Client: The target is a Mut7-C RNAse domain-containing protein from Actinomycetes: MVEVRAVRRPEPLPDGWPPRFLLDVHLGGLARRMRLVGLDTAYRNDLDDPVLVEVANAGRRLLLTQDRGLLRRRALWRGAFVRGARPDEQLADVLSRFAPPLAPWSRCLSCNGVLVDVPKADVEHALRPGTRRSYDTFTRCPDCGRVYWPGAHRERLDAVVAAAERATGG

The starting design is a 76-residue minibinder: MKTLAQKAIEYAQSEEDHELADARAVLSRISEIFDYLESKAHEGSDEIEKQIDEYQYAKAQLILLIRRLKREEAAQ

Computed backbone of the complex, before any changes:
């Protein structure tokens, strides 16, 4: 299969569907970054190969992996090989191939849940004093309870978002 | 002085014969350290983030090795 080499432009995805992904167990760092930029990214760190294929197919998720043996399975609905040793390189590879629509800071980095705006009062008890004083806008993952806010001293994550937006034209 | 992650990468990439149980033991140890480092990621240290990336790469090499060994065992 030479699909990767033939594509100068983003690889076509099924018409009418937003791209949805399942990442193999060794791609946890990439999964976090894909969630950071708003991609629906399922990730399980404990799945055997046949279960990964079943989960990907049932969920209609593109299976991303660096395991070429997994990609040869005939039962697999859709899969793609991810290039790069480091998560930032891997993210760049995914974005250049699929050009997915981005929605930075819209998904929980830990569990993939869609973040919701919450009143400050609802989360204020869990905030450090500096955060309570400095920020008024919060989101929370309804699935796992994790709280997010802008300017949380995550310069590296902001850089990832900025690079991703430049790579996809925003 | 090499980190445990660097030693694990060299082990996984070596041409020596690998035993599945040994590879699993190395992965378990690397994963414990990785989990600890990830729990510290919110502190924003550049050194912690660099170590996280190194241990993630070590984990990836070991996971891919283990799958290869399992496939070779199944083919016997």

How does it sit?

Consultant: The structures and outcomes here are computed predictions, judged at the interface, rather than measurements. The binder lies against the target along helix 3. Its A60 and I63 rest on target H26, while its R67 and R71 form salt bridges with a cluster of target aspartates.

Client: What does R67M do?

Consultant: Binder R67 pairs with target D24, D49 and D67. The edit is predicted to impair binding severely, and no reliable pose emerges. Neutral methionine probably cannot replace a positive charge among three carboxylates. The starting design remains the baseline.

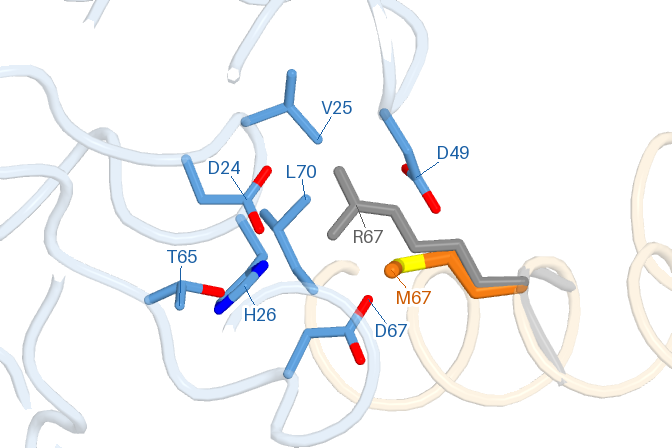
R67M is overlaid on the earlier pose near target D24, D49 and D67, with the old side chain gray, the new one orange and target residues blue. Throughout, dashed lines are the polar contacts of just the one model drawn; a bond that most other predictions lack is treated as absent in the text.

Client: And A60D?

Consultant: Binder A60 touches only target H26. The modelled interface improves greatly, making this candidate the baseline. D60 contacts target H26, L27 and G28 and hydrogen-bonds to the backbone of G28 and G29. The pose shifts, and binder E38 in helix 2 engages target R32, S110 and R146. A short polar side chain seems to suit this stretch of backbone, though the helix 2 contacts may supply part of the gain.

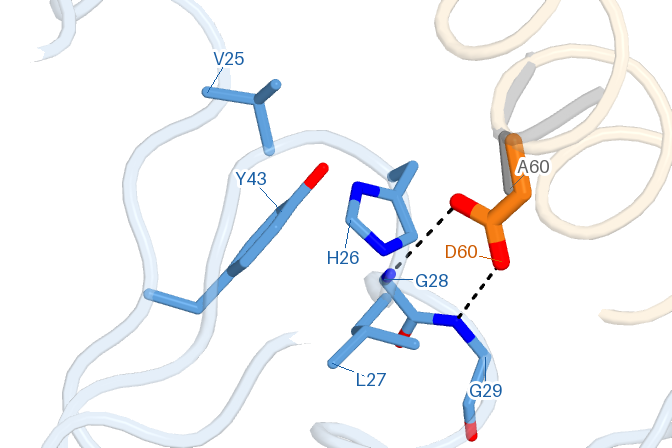
A60D appears near target H26, G28 and G29, with the old binder overlaid on the new pose.

Client: What about K50E, in helix 3?

Consultant: Binder K50 has no consistent partner. Predicted binding is essentially unchanged, so the baseline stands. E50 only grazes target R156, probably too little for the opposite charges to matter.

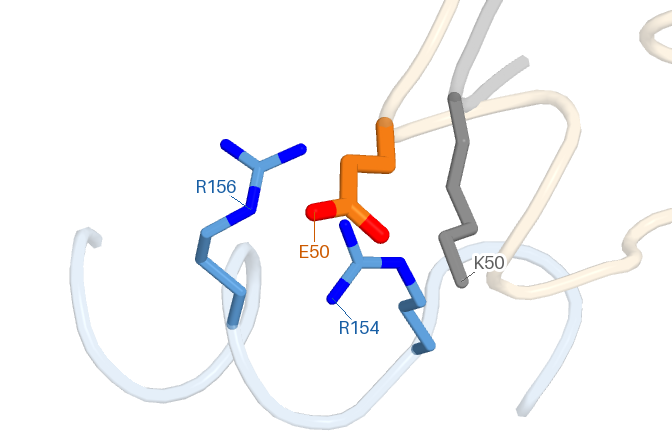
K50E is shown with target R154 and R156.

Client: How does H42G fare?

Consultant: H42, in a binder loop, just brushes target A126. This edit is predicted to improve binding and joins the baseline. G42 makes a backbone-to-backbone hydrogen bond with target W149, while binder E43 rests against W149 and pairs its backbone with target G151. Glycine's small size and flexibility likely let the two main chains meet.

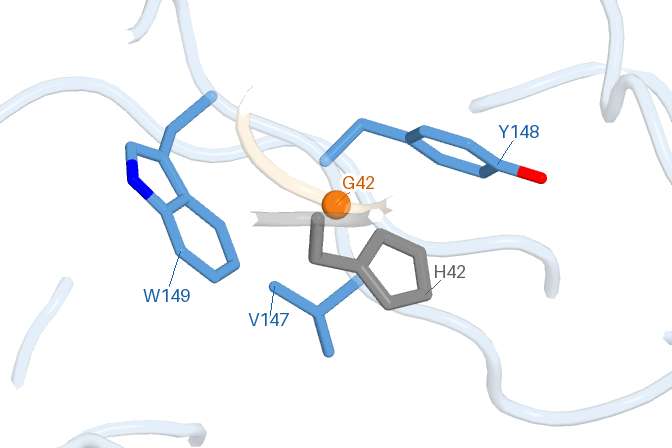
H42G appears beside target V147, Y148 and W149, with the old binder overlaid on the new pose.

Client: What happens with S39V?

Consultant: Binder S39, in helix 2, lightly touches target R146. The modelled interface deteriorates, so serine stays. V39 finds no lasting contact, and binder G42 and E43 lose their hold on target W149. The branched side chain may unsettle the nearby loop.

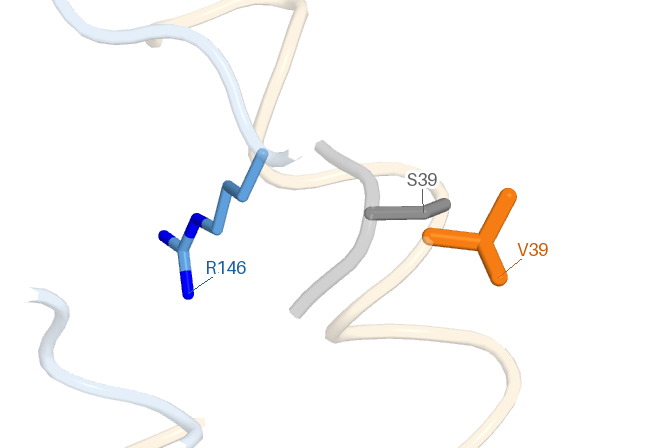
S39V is shown with target R146.

Client: And Q56E?

Consultant: Binder Q56, in helix 3, lies against target G28 and G29. The modelled interface holds steady, and the baseline keeps glutamine. E56 touches the same glycines, suggesting that shape matters more than charge here.

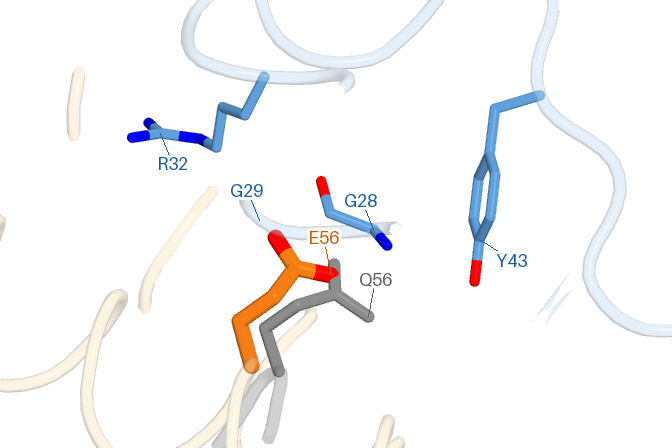
Q56E is shown with target G28, G29 and R32.

Client: What if D53Q, D60Y and I63T come together?

Consultant: In helix 3, binder D53 forms salt bridges with target R33 and R156, D60 now contacts just target H26, and I63 meets target V25 and N45. The combination is predicted to impair binding sharply and is dropped. In a different pose, Q53 touches target R86, Y60 meets target H26 and Q66, and T63 retains only target V25. Lost charge pairing, tyrosine's bulk or reduced hydrophobic contact could each contribute, but this candidate cannot separate them.

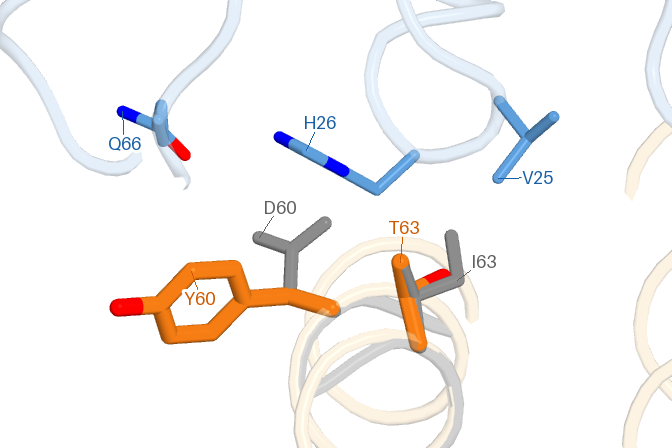
D60Y and I63T appear near target V25, H26 and Q66, with the old binder overlaid on the new pose.

Client: What does E38T do?

Consultant: Binder E38 has a salt bridge to target R32 and a hydrogen bond to target S110. The modelled interface deteriorates badly, leaving the baseline in place. T38 has no stable partner, and the binder loop loses its bonds to target W149 and G151. Threonine lacks glutamate's reach and charge, which may also help position that loop.

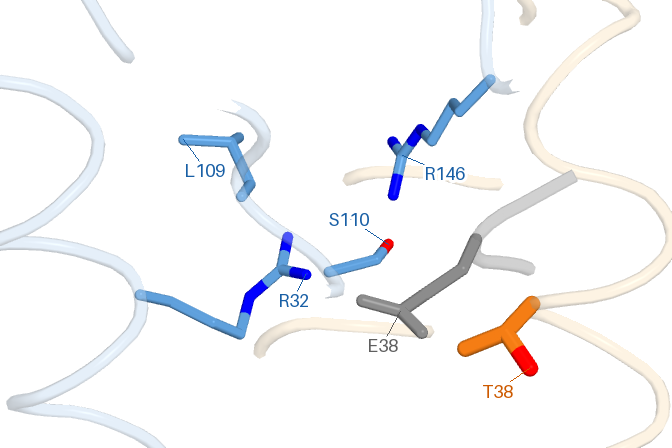
E38T is shown with target R32, S110 and R146.

Client: And E38S?

Consultant: It replaces the same glutamate, the partner of target R32 and S110. This too is predicted to impair binding heavily, so E38 stays. Serine makes no sustained contact, and the same loop bonds disappear. Since serine is unbranched, the missing carboxylate is a likelier cause than threonine's branching.

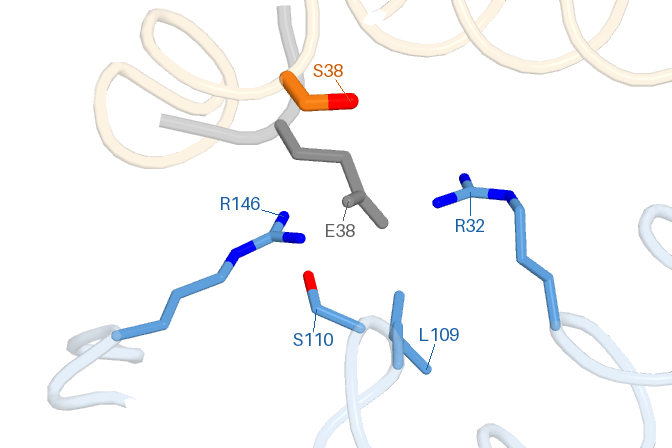
E38S is shown with target R32, S110 and R146.

Client: How about L64R?

Consultant: Binder L64, in helix 3, leans on target H26. Predicted binding stays about level, and the baseline retains leucine. R64 keeps that contact and adds a hydrogen bond to target Q66, but the binder loop loses contacts with target W149. The gain and loss may cancel.

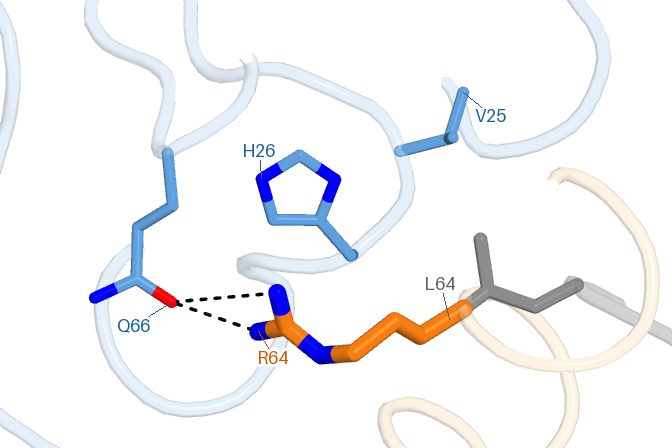
L64R is shown with target V25, H26 and Q66.

Client: What about a candidate with D35A, D60N and I63F?

Consultant: Binder D35, in helix 2, skims target R146, while D60 touches target H26 and I63 touches target V25 and N45. The modelled interface improves, and all three edits enter the baseline. A35 still only skims R146, N60 adds a hydrogen bond to the H26 backbone, and F63 keeps isoleucine's partners. Asparagine can donate a hydrogen bond, phenylalanine offers a broader surface, and both may help, but no single edit can take the credit.

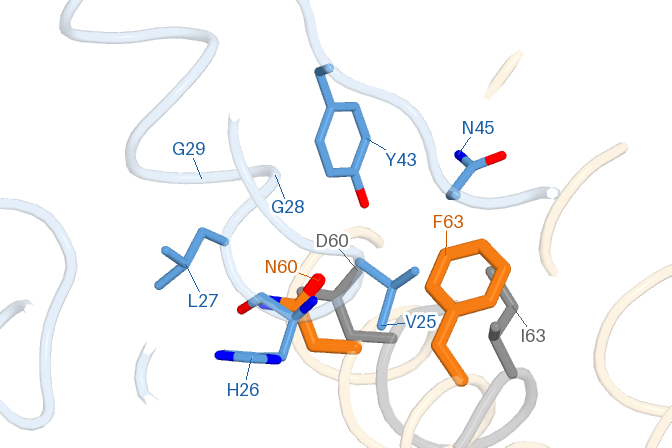
D60N and I63F are shown with target V25, H26 and N45.

Client: What happens with G42I?

Consultant: Binder G42 pairs its backbone with target W149. The edit is predicted to impair binding greatly, so glycine remains. I42 presses against target V147 and W149, but the loop's backbone bonds to target W149 and G151 vanish. As with histidine, a bulky side chain seems to keep the main chains apart.

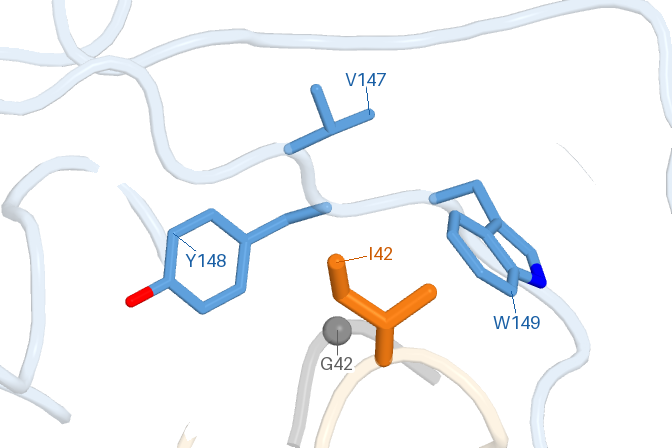
G42I is shown with target V147, Y148 and W149.

Client: And E38K?

Consultant: In this baseline, binder E38 bridges to both target R32 and R146 and hydrogen-bonds to target S110. The modelled interface deteriorates severely, and the candidate is set aside. The binder takes another pose, with K38 lacking a regular partner. Like threonine and serine, lysine removes the carboxylate, and the arginines probably repel it too.

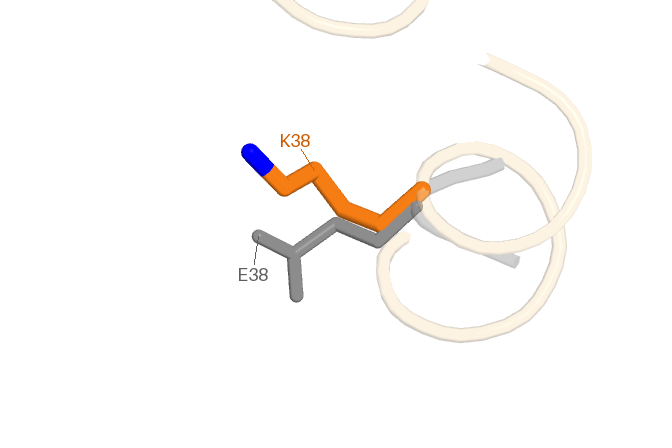
E38K is shown with the old binder overlaid on the new pose and no target residue near enough to draw.

Client: What does K70S do?

Consultant: Binder K70, in helix 3, forms a salt bridge with target D48. There is little change in predicted binding, and the baseline stands. S70 gives up the contact, while binder D46 gains one with target H153. The bridge may be worth little, or the new contact may offset it.

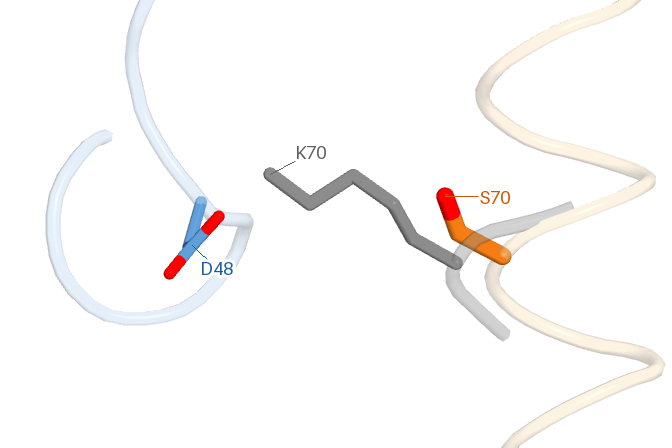
K70S is shown with target D48.

Client: And E49A?

Consultant: Binder E49, in helix 3, pairs with target R32 and rests against target L157. The modelled interface deteriorates sharply, so glutamate stays. A49 merely brushes target H153 and R156. Binder E38 also loses target S110, and binder G42 loses its bond to target W149. E49 probably helps hold this whole region in register.

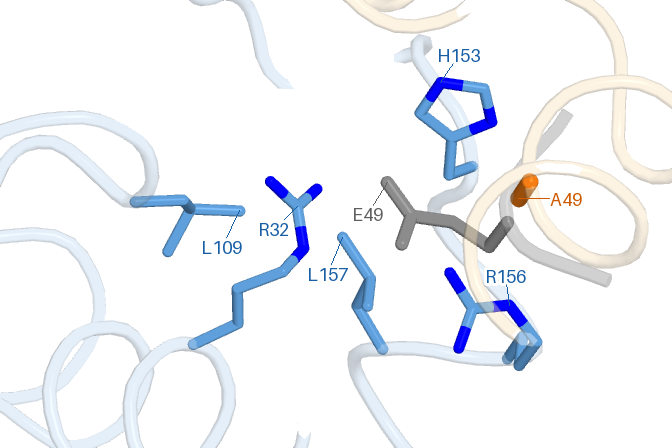
E49A is shown with target R32, H153, R156 and L157.

Client: Which design comes out best?

Consultant: The one carrying D35A, H42G, A60N (by way of aspartate) and I63F. Its interface is confidently modelled, and its predicted binding is greatly improved over the start: MKTLAQKAIEYAQSEEDHELADARAVLSRISEIFAYLESKAGEGSDEIEKQIDEYQYAKNQLFLLIRRLKREEAAQ

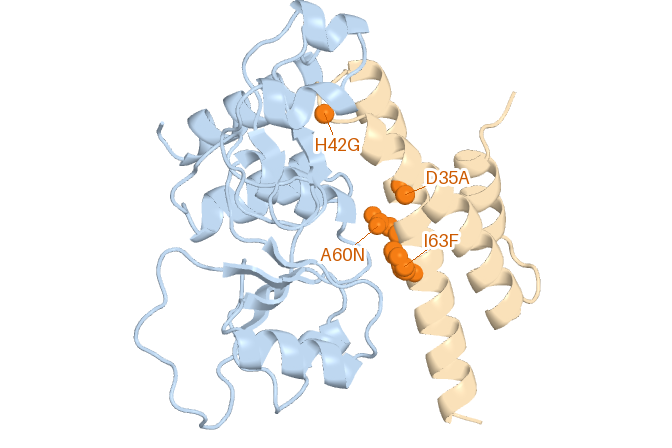
The final complex shows the target in pale blue and the binder in pale orange, with side chains that differ from the start as orange spheres.

Client: So what does this target want from a binder?

Consultant: The predictions favor matching two oppositely charged patches. Binder R67, accompanied by R71, meets the target's acidic cluster of D24, D49 and D67. Binder E38 and E49 reach target R32, with E38 also engaging target S110 and R146. Binder D53 pairs with target R33 and R156, though no candidate isolates its contribution.

Around target V25 and H26, they favor a short, hydrogen-bonding side chain at binder position 60 and, less certainly, a large hydrophobic one at 63. Glycine at binder position 42 appears to let the loop pair with the backbone of target W149 and G151. Binder positions 50, 56, 64 and 70 tolerate the edits tried. The predictions argue against removing the charges at binder positions 38, 49 and 67, placing valine at 39, or adding bulk at 42.